A glutamate in a loop of the target, a cupin type-2 domain-containing protein, stood out at this site, where it was hydrogen-bonded to a run of serines in the starting nanobody. All structures and binding effects described here, however plausible, were computed and not measured.

Target sequence: MSTSATISIVSPAQFDQGTAQTPGCERRAAIAPELNIASAIWGGLFEVGPGSQTGVHHHGEQETIAYVLSGICEIRWGERGETVAKARTGDFIHVPAFLLHMEINPSKQEPFRWVVVRSTATPVVINLPDDAWPTLAVRS

Starting nanobody: QVQLQESGGGLVQAGGSLRLSCAASGNVDRIYIMGWYRQAPGKEREFVAAILRDGKTVYADSVKGRFTISRDNAKNTVYLQMNSLKPEDTAVYYCASSSGQYWGQGTQVTVSS

Predicted starting complex, target first:
Amino acid sequence: MSTSATISIVSPAQFDQGTAQTPGCERRAAIAPELNIASAIWGGLFEVGPGSQTGVHHHGEQETIAYVLSGICEIRWGERGETVAKARTGDFIHVPAFLLHMEINPSKQEPFRWVVVRSTATPVVINLPDDAWPTLAVRS
Amino acid sequence: QVQLQESGGGLVQAGGSLRLSCAASGNVDRIYIMGWYRQAPGKEREFVAAILRDGKTVYADSVKGRFTISRDNAKNTVYLQMNSLKPEDTAVYYCASSSGQYWGQGTQVTVSS
Repeated sequence: MSTSATISIVSPAQFDQGTAQTPGCERRAAIAPELNIASAIWGGLFEVGPGSQTGVHHHGEQETIAYVLSGICEIRWGERGETVAKARTGDFIHVPAFLLHMEINPSKQEPFRWVVVRSTATPVVINLPDDAWPTLAVRS
Repeated sequence: QVQLQESGGGLVQAGGSLRLSCAASGNVDRIYIMGWYRQAPGKEREFVAAILRDGKTVYADSVKGRFTISRDNAKNTVYLQMNSLKPEDTAVYYCASSSGQYWGQGTQVTVSS
């Protein structure tokens, strides 16, 4: 059994590709148990392709901090999805535990990318039906 | 403001059943999605089930087939029917709104072996 603490440096070629995805979205783990890195927190990259979006979801007790690497993301939340904000390159984002939200890439040409850190080691995603919020049913 | 109040918790033997209720009052027209969550001692709070106003439901894998969420929109009340209870279901159960902004006080469920 190893008892030595060490620093892990994970290059993009090493990222795990096995995380769940919505069509047009990709999440790649960088600091996670599946890379044999013991950590209380999880880290990775998230990408939403042009014209794509996530569903309505939350992360259970996990809080999320994100940093936008490139692109623009529209984020929706609130009891009916009515609260809207945009995040762009250079912004930090904090998503509280249990808060239902979705991410939308408004660009038809450029992906949206962010670094994602989650407060527990194993990602939690609780997805609701695609039409959980009425405003989602009218988007095209 | 919205207030959520749970009821129906208690002590039950393994294999037994309980029905939890969550009554919502105040500005309830804003609430579209309601859910049940639970927290066992020393563990993180976890998702149990959610129900949309139109009746669609989502369940955590650990409770599928044993728990049923339902709602009565006229009474603004959500129910969690818990069957085939196991000791690992022991927890404080919370009712909450979709925003995570409105939470009940919690109701204790204890399942003895």

Numbering is sequential along each chain and follows no antibody scheme. The glutamate was the target's E79, and the serines were S97, S98 and S99 of the binder's CDR3. CDR1 met the target's R80, L100, L128 and P134, CDR2 lay along its L128 to A132 stretch, and framework side chains gathered around its F98. Each candidate was made from the best design so far and compared with it.

## Candidate 1: Y32H+S99L

Y32H+S99L was predicted to bind far worse than the starting design. The binder's Y32 had rested against the target's R80 and P134, and its S99 had hydrogen-bonded to E79. The pair shrank a ring and removed a hydroxyl, but no reliable complex emerged, and neither substitution could be blamed alone.

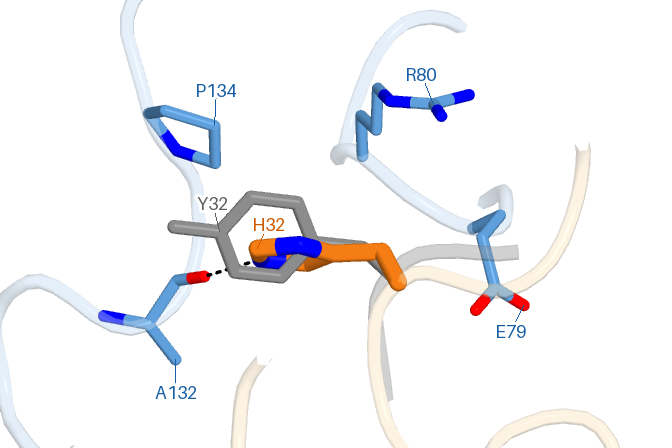
Y32H, with the old side chain in gray, the new one in orange and the target's E79, R80, A132 and P134 in blue. Here and below, any dashes link polar atoms that lie close in one sampled model; the text goes by what most predictions agree on, which may be fewer bonds.

## Candidate 2: L52T

L52T, in CDR2, was predicted to be tolerated, with no gain, and was not kept. Leucine had touched the target's P129 and A132, whereas the shorter threonine reached only A132. The contact with P129 therefore seemed dispensable at this position.

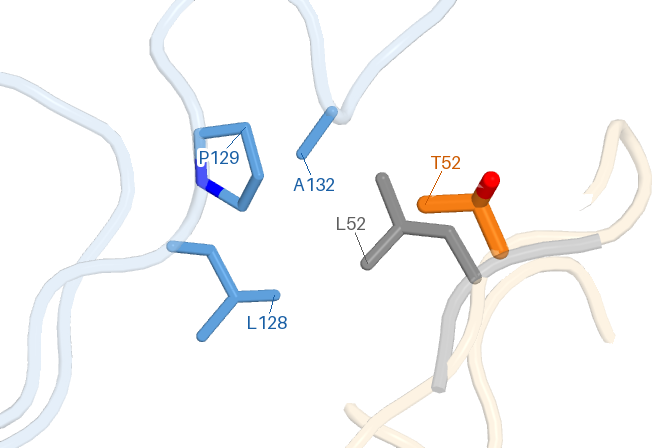
L52T beside the target's L128, P129 and A132.

## Candidate 3: L52I

With L52I, the nanobody was predicted to bind more tightly, and it became the best design so far. Isoleucine kept leucine's contacts with the target's P129 and A132. Elsewhere, the backbones of the binder's Y32 and R45 gained hydrogen bonds to the target's E79 and E61, respectively, and the binder's D54 no longer sat near the like-charged D131 of the target. A differently branched, equally nonpolar side chain may have let the interface settle better.

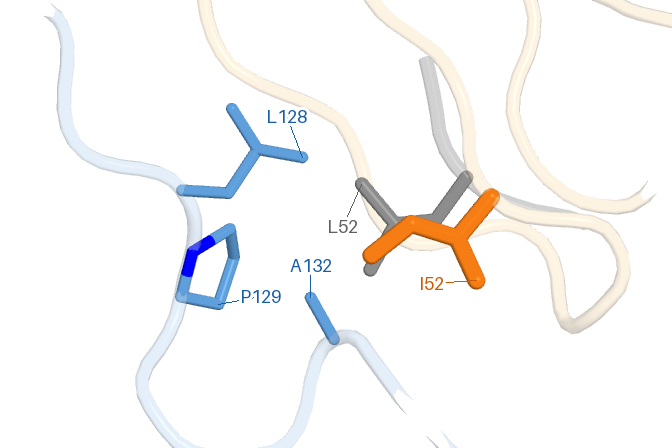
L52I beside the target's L128, P129 and A132.

## Candidate 4: I31P

The CDR1 substitution I31P was predicted to be damaging and was dropped. Neither side chain did more than graze the target, but backbone hydrogen bonds were lost from the binder's D29, S98 and S99 to the target's R80, L100 and E79, respectively. Proline restricts the backbone, so it may have reshaped CDR1 and disturbed CDR3 in turn.

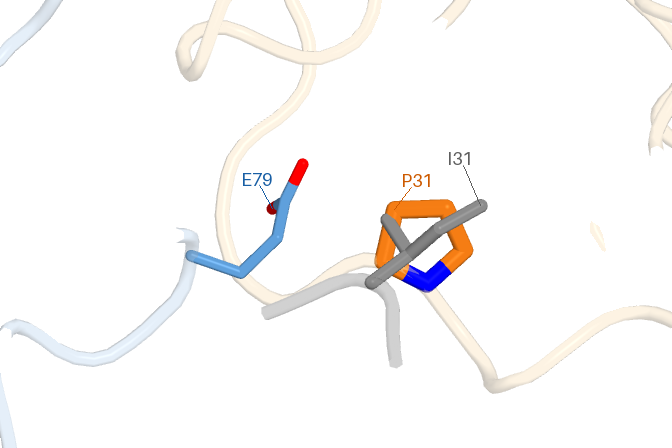
I31P near the target's E79.

## Candidate 5: I33A

I33A, also in CDR1, was predicted to bind far more weakly. Isoleucine had nestled against the target's L100 and L128, while the alanine variant could not be placed with confidence. A lone methyl group was probably too small to span these leucines.

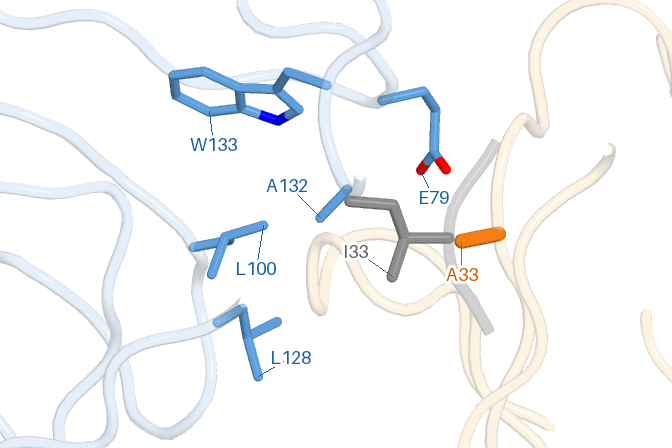
I33A among the target's E79, L100, L128, A132 and W133.

## Candidate 6: I33K

Lysine at the same position, I33K, was predicted to be severely damaging. No dependable model showed its contacts. Lysine has the reach that alanine lacks, but it would presumably bring a charge to the nonpolar patch formed by the target's L100 and L128.

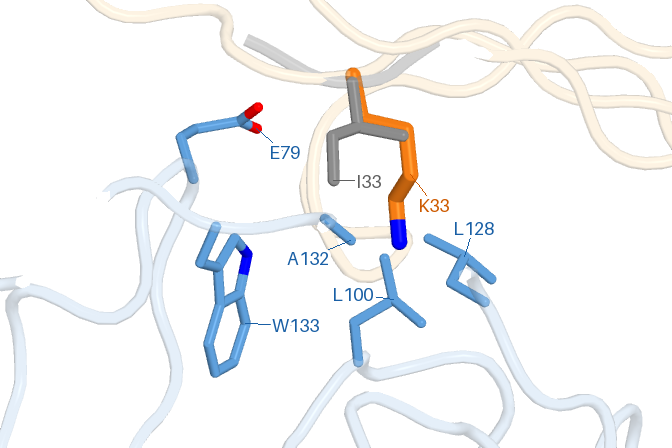
I33K laid onto the earlier design's pose, with the target's E79, L100, L128, A132 and W133.

## Candidate 7: Y32E

The Y32E variant was predicted to bind worse, so tyrosine stayed. It had lain against the target's E79, R80 and P134, with a backbone hydrogen bond to E79, whereas glutamate only skimmed that surface and formed no salt bridge with R80. A new salt bridge from the binder's R30 to the target's E82 apparently could not make up for the missing ring.

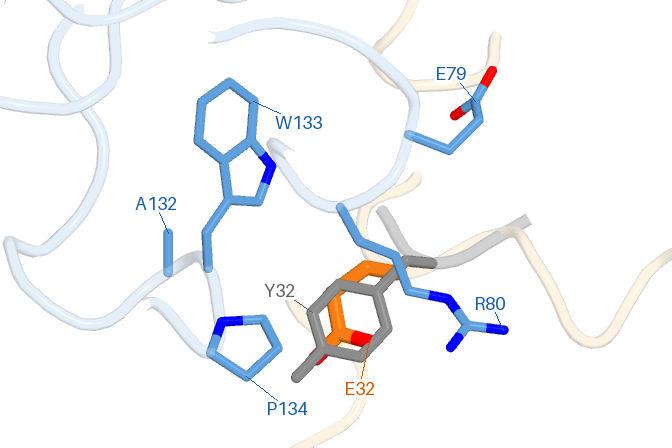
Y32E with the target's E79, R80, A132, W133 and P134.

## Candidate 8: I52W+R53W

Far weaker binding was predicted for I52W+R53W. In CDR2, I52 had fitted against the target's P129 and A132, while R53 had sat close to another positive charge, the target's R80. Any relief of that repulsion may have been outweighed by the bulk of adjacent tryptophans, though the variant gave no trustworthy structure to check this against.

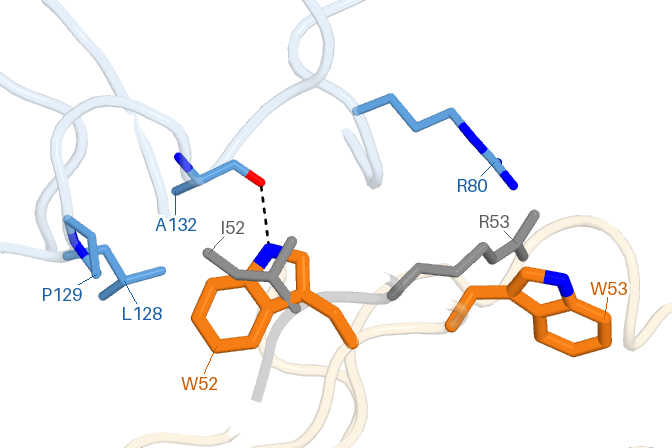
I52W+R53W with the target's R80, L128, P129 and A132.

## Candidate 9: I33L+S98G

Together, I33L+S98G were predicted to be damaging, and neither was retained. Leucine still touched the target's L128 but traded L100 for A132. In CDR3, glycine lost serine's hydrogen bond to the target's E79, along with its backbone pairing and packing with L100. Both positions thus let go of L100, a plausible cause, although their shares could not be separated.

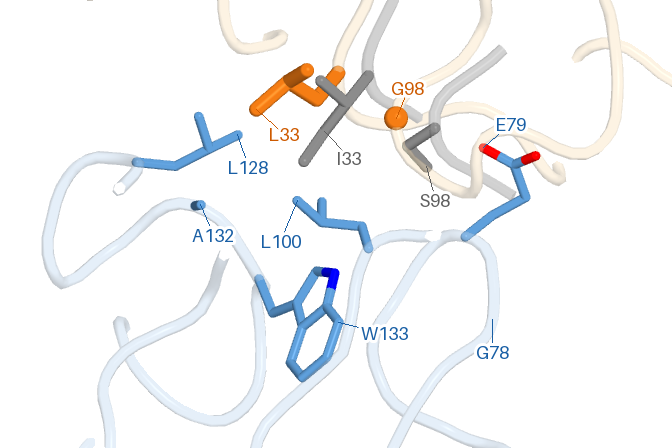
I33L+S98G with the target's G78, E79, L100, L128, A132 and W133.

## Candidate 10: I33H

I33H was predicted to bind far worse. Histidine stayed against the target's L128 and added packing and a hydrogen bond to A132, but it left L100. The binder's S98 also lost its hydrogen bonds to the target's E79 and L100. The new polar contact seemed a poor exchange for isoleucine's nonpolar fit.

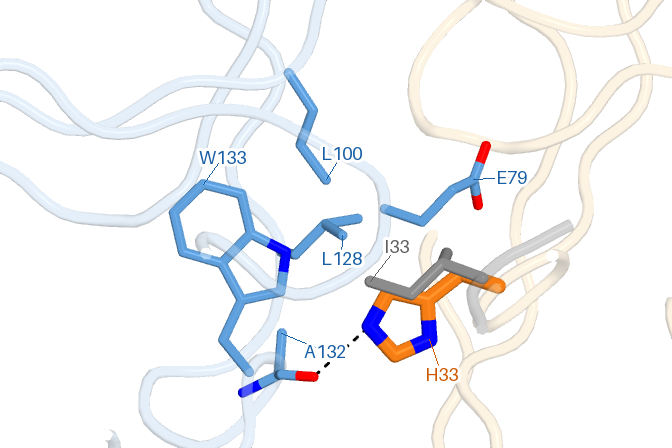
I33H among the target's E79, L100, L128, A132 and W133.

## Candidate 11: R53W+S98H

The pair R53W+S98H was predicted to be highly damaging, and its bound arrangement remained uncertain. It removed the binder's charge near the target's R80 and put a ring where the small S98 had fitted against the target's E79 and L100. Crowding there was a possible cause, but R53W was never tried alone and could also have been responsible.

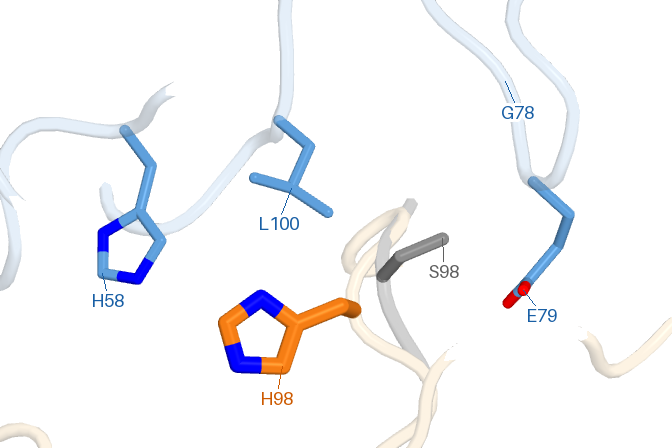
S98H with the target's H58, G78, E79 and L100.

## Candidate 12: R30I+S99T

R30I+S99T was predicted to be advantageous, and both substitutions joined L52I in the best design so far. Position 30, in CDR1, only brushed the target's E79 and R80 before and after. At position 99, threonine gave up serine's hydrogen bonds to E79 but lay more broadly across the target's G78, E79 and L99, while the backbone of the binder's I33 gained a hydrogen bond to E79. Threonine's extra methyl group may have improved packing, though neither substitution was tested separately.

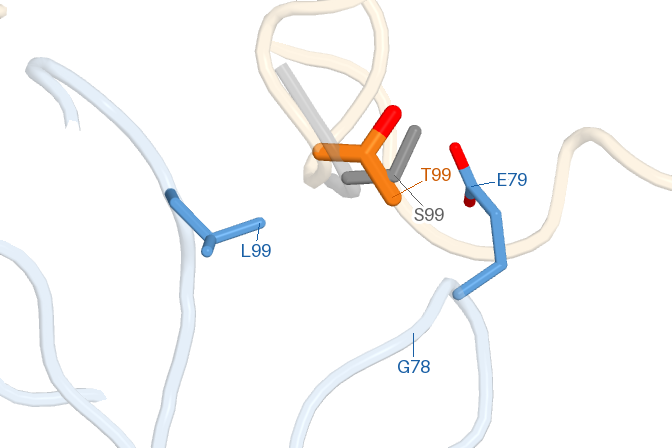
S99T beside the target's G78, E79 and L99.

## Candidate 13: V58A

Predicted binding was essentially unchanged by V58A, and valine was retained in CDR2. It had leaned on the target's L128, whereas alanine made only glancing contact with N127 and P129. Valine's contribution appeared minor, perhaps because the binder's I33 also covered L128.

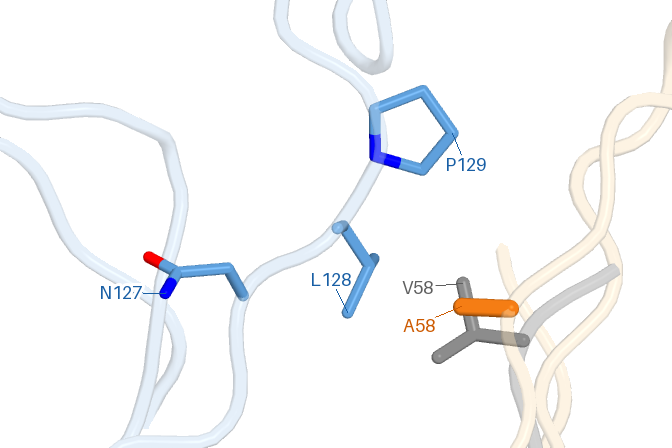
V58A near the target's N127, L128 and P129.

## Candidate 14: S98A

S98A was predicted to be tolerated, but it offered no advantage and was not carried forward. Alanine lost the hydrogen bond to the target's E79 while keeping both the packing and the backbone pairing with L100. This suggested that a close fit to L100 mattered more here than the hydroxyl.

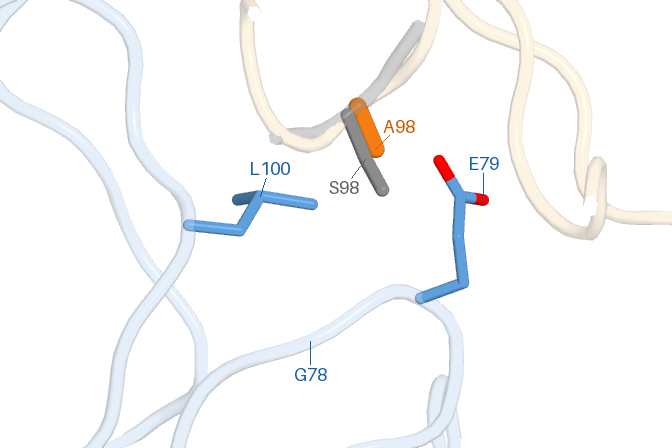
S98A beside the target's G78, E79 and L100.

## Candidate 15: I33S

With I33S, the nanobody was predicted to bind far more weakly, and no convincing complex was found. Serine is both short and polar, so it probably could not replace isoleucine against the target's L100 and L128.

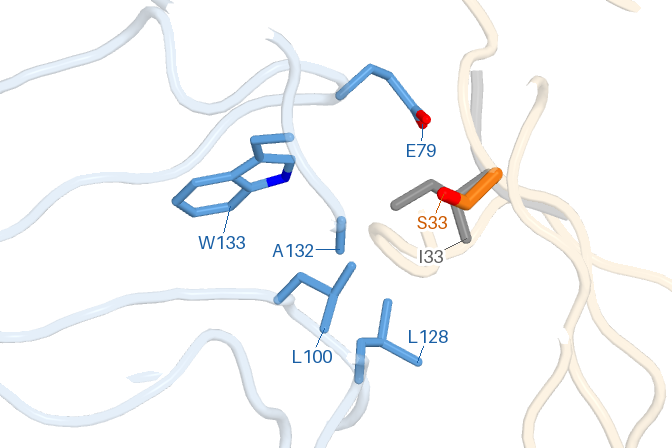
I33S among the target's E79, L100, L128, A132 and W133.

## Candidate 16: I33N

I33N was predicted to be strongly damaging. Asparagine hydrogen-bonded to the backbone of the target's A132 but abandoned L100 and L128, and the backbone bonds from binder positions 32 and 33 to the target's E79 disappeared. As with histidine, a bond to A132 did not seem to compensate for lost hydrophobic contact.

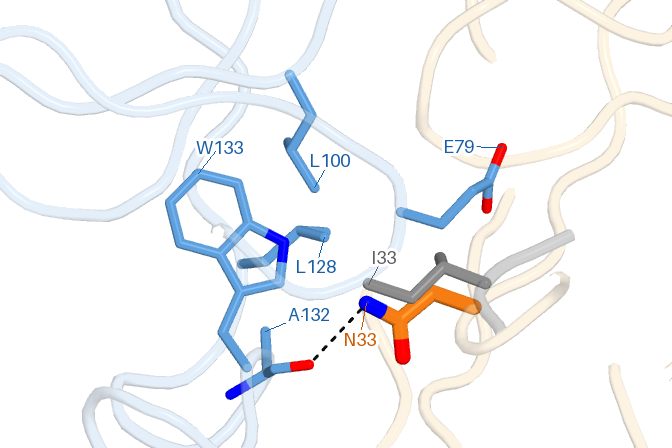
I33N among the target's E79, L100, L128, A132 and W133.

## Candidate 17: Y32R

Much worse binding was predicted for Y32R. Arginine kept contact with the target's P134 and hydrogen-bonded to the backbone of A132, but lost tyrosine's contacts with E79 and R80. Repulsion from R80 may have contributed, yet glutamate had also fared worse, which pointed to the loss of the aromatic ring as a shared cause.

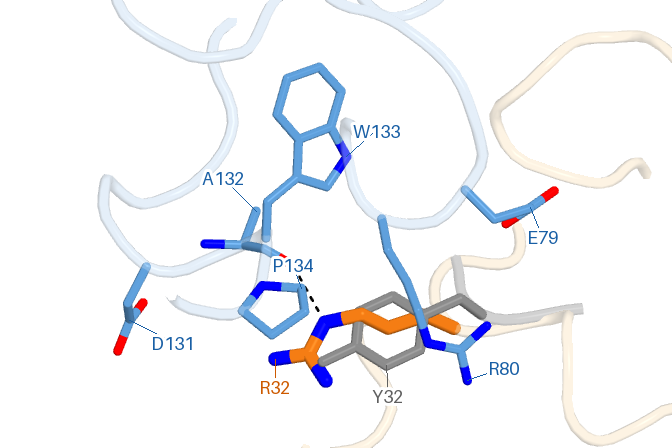
Y32R with the target's E79, R80, D131, A132, W133 and P134.

## Candidate 18: K56R

K56R, in CDR2, was predicted to bind better and was kept. Lysine had formed a salt bridge with the target's D131 at the start, but in the best design so far it merely rested against it. Arginine restored the bridge, hydrogen-bonded to the backbone of D131 and touched P129, probably because its broad guanidinium group can engage several acceptors at once. Meanwhile the target's E79 gained a hydrogen bond from the binder's T99 and lost those from the backbones of Y32 and I33.

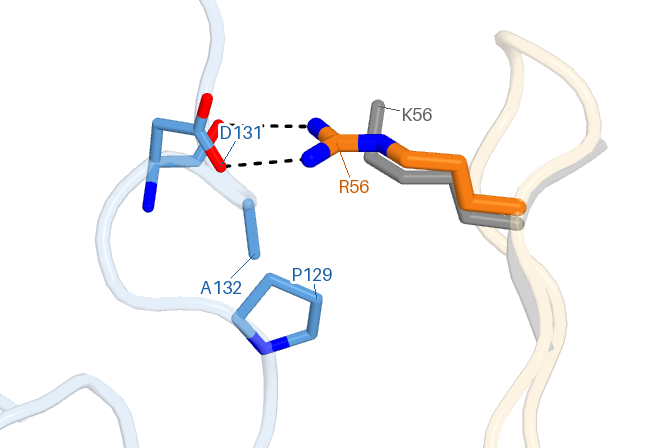
K56R beside the target's P129, D131 and A132.

## The resulting design

The best design overall carried R30I+L52I+K56R+S99T. It was predicted to bind far better than the starting nanobody, with moderate confidence in the modelled interface.

Final sequence: QVQLQESGGGLVQAGGSLRLSCAASGNVDIIYIMGWYRQAPGKEREFVAAIIRDGRTVYADSVKGRFTISRDNAKNTVYLQMNSLKPEDTAVYYCASSTGQYWGQGTQVTVSS

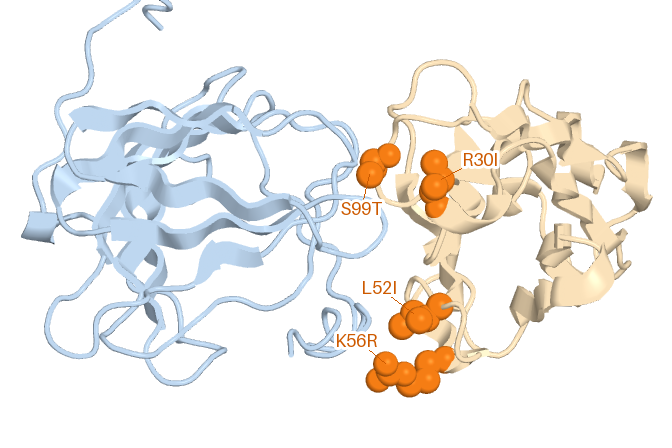
The whole final complex, with the target in pale blue, the binder in pale orange and the side chains of R30I+L52I+K56R+S99T as orange spheres.

Above all, the predictions favored isoleucine at binder position 33, spanning the target's L100 and L128, and tyrosine at 32, against its R80, W133 and P134. In CDR2 they favored isoleucine at 52 beside the target's P129 and A132, and arginine at 56 facing D131, while position 58 accepted valine or alanine. In CDR3, serine or alanine at 98 preserved the backbone pairing with the target's L100, and threonine at 99, introduced with isoleucine at 30, suited the loop around the target's E79. The framework's Y37, R45 and W103 covered the target's F98, and its F47 met H58 and I126, but these positions were never varied.

The predictions argued against small, polar or charged side chains at binder position 33, either charge at 32, and proline at 31. Bulky rings at 52, 53 and 98 were also disfavored, though they were tried only in pairs.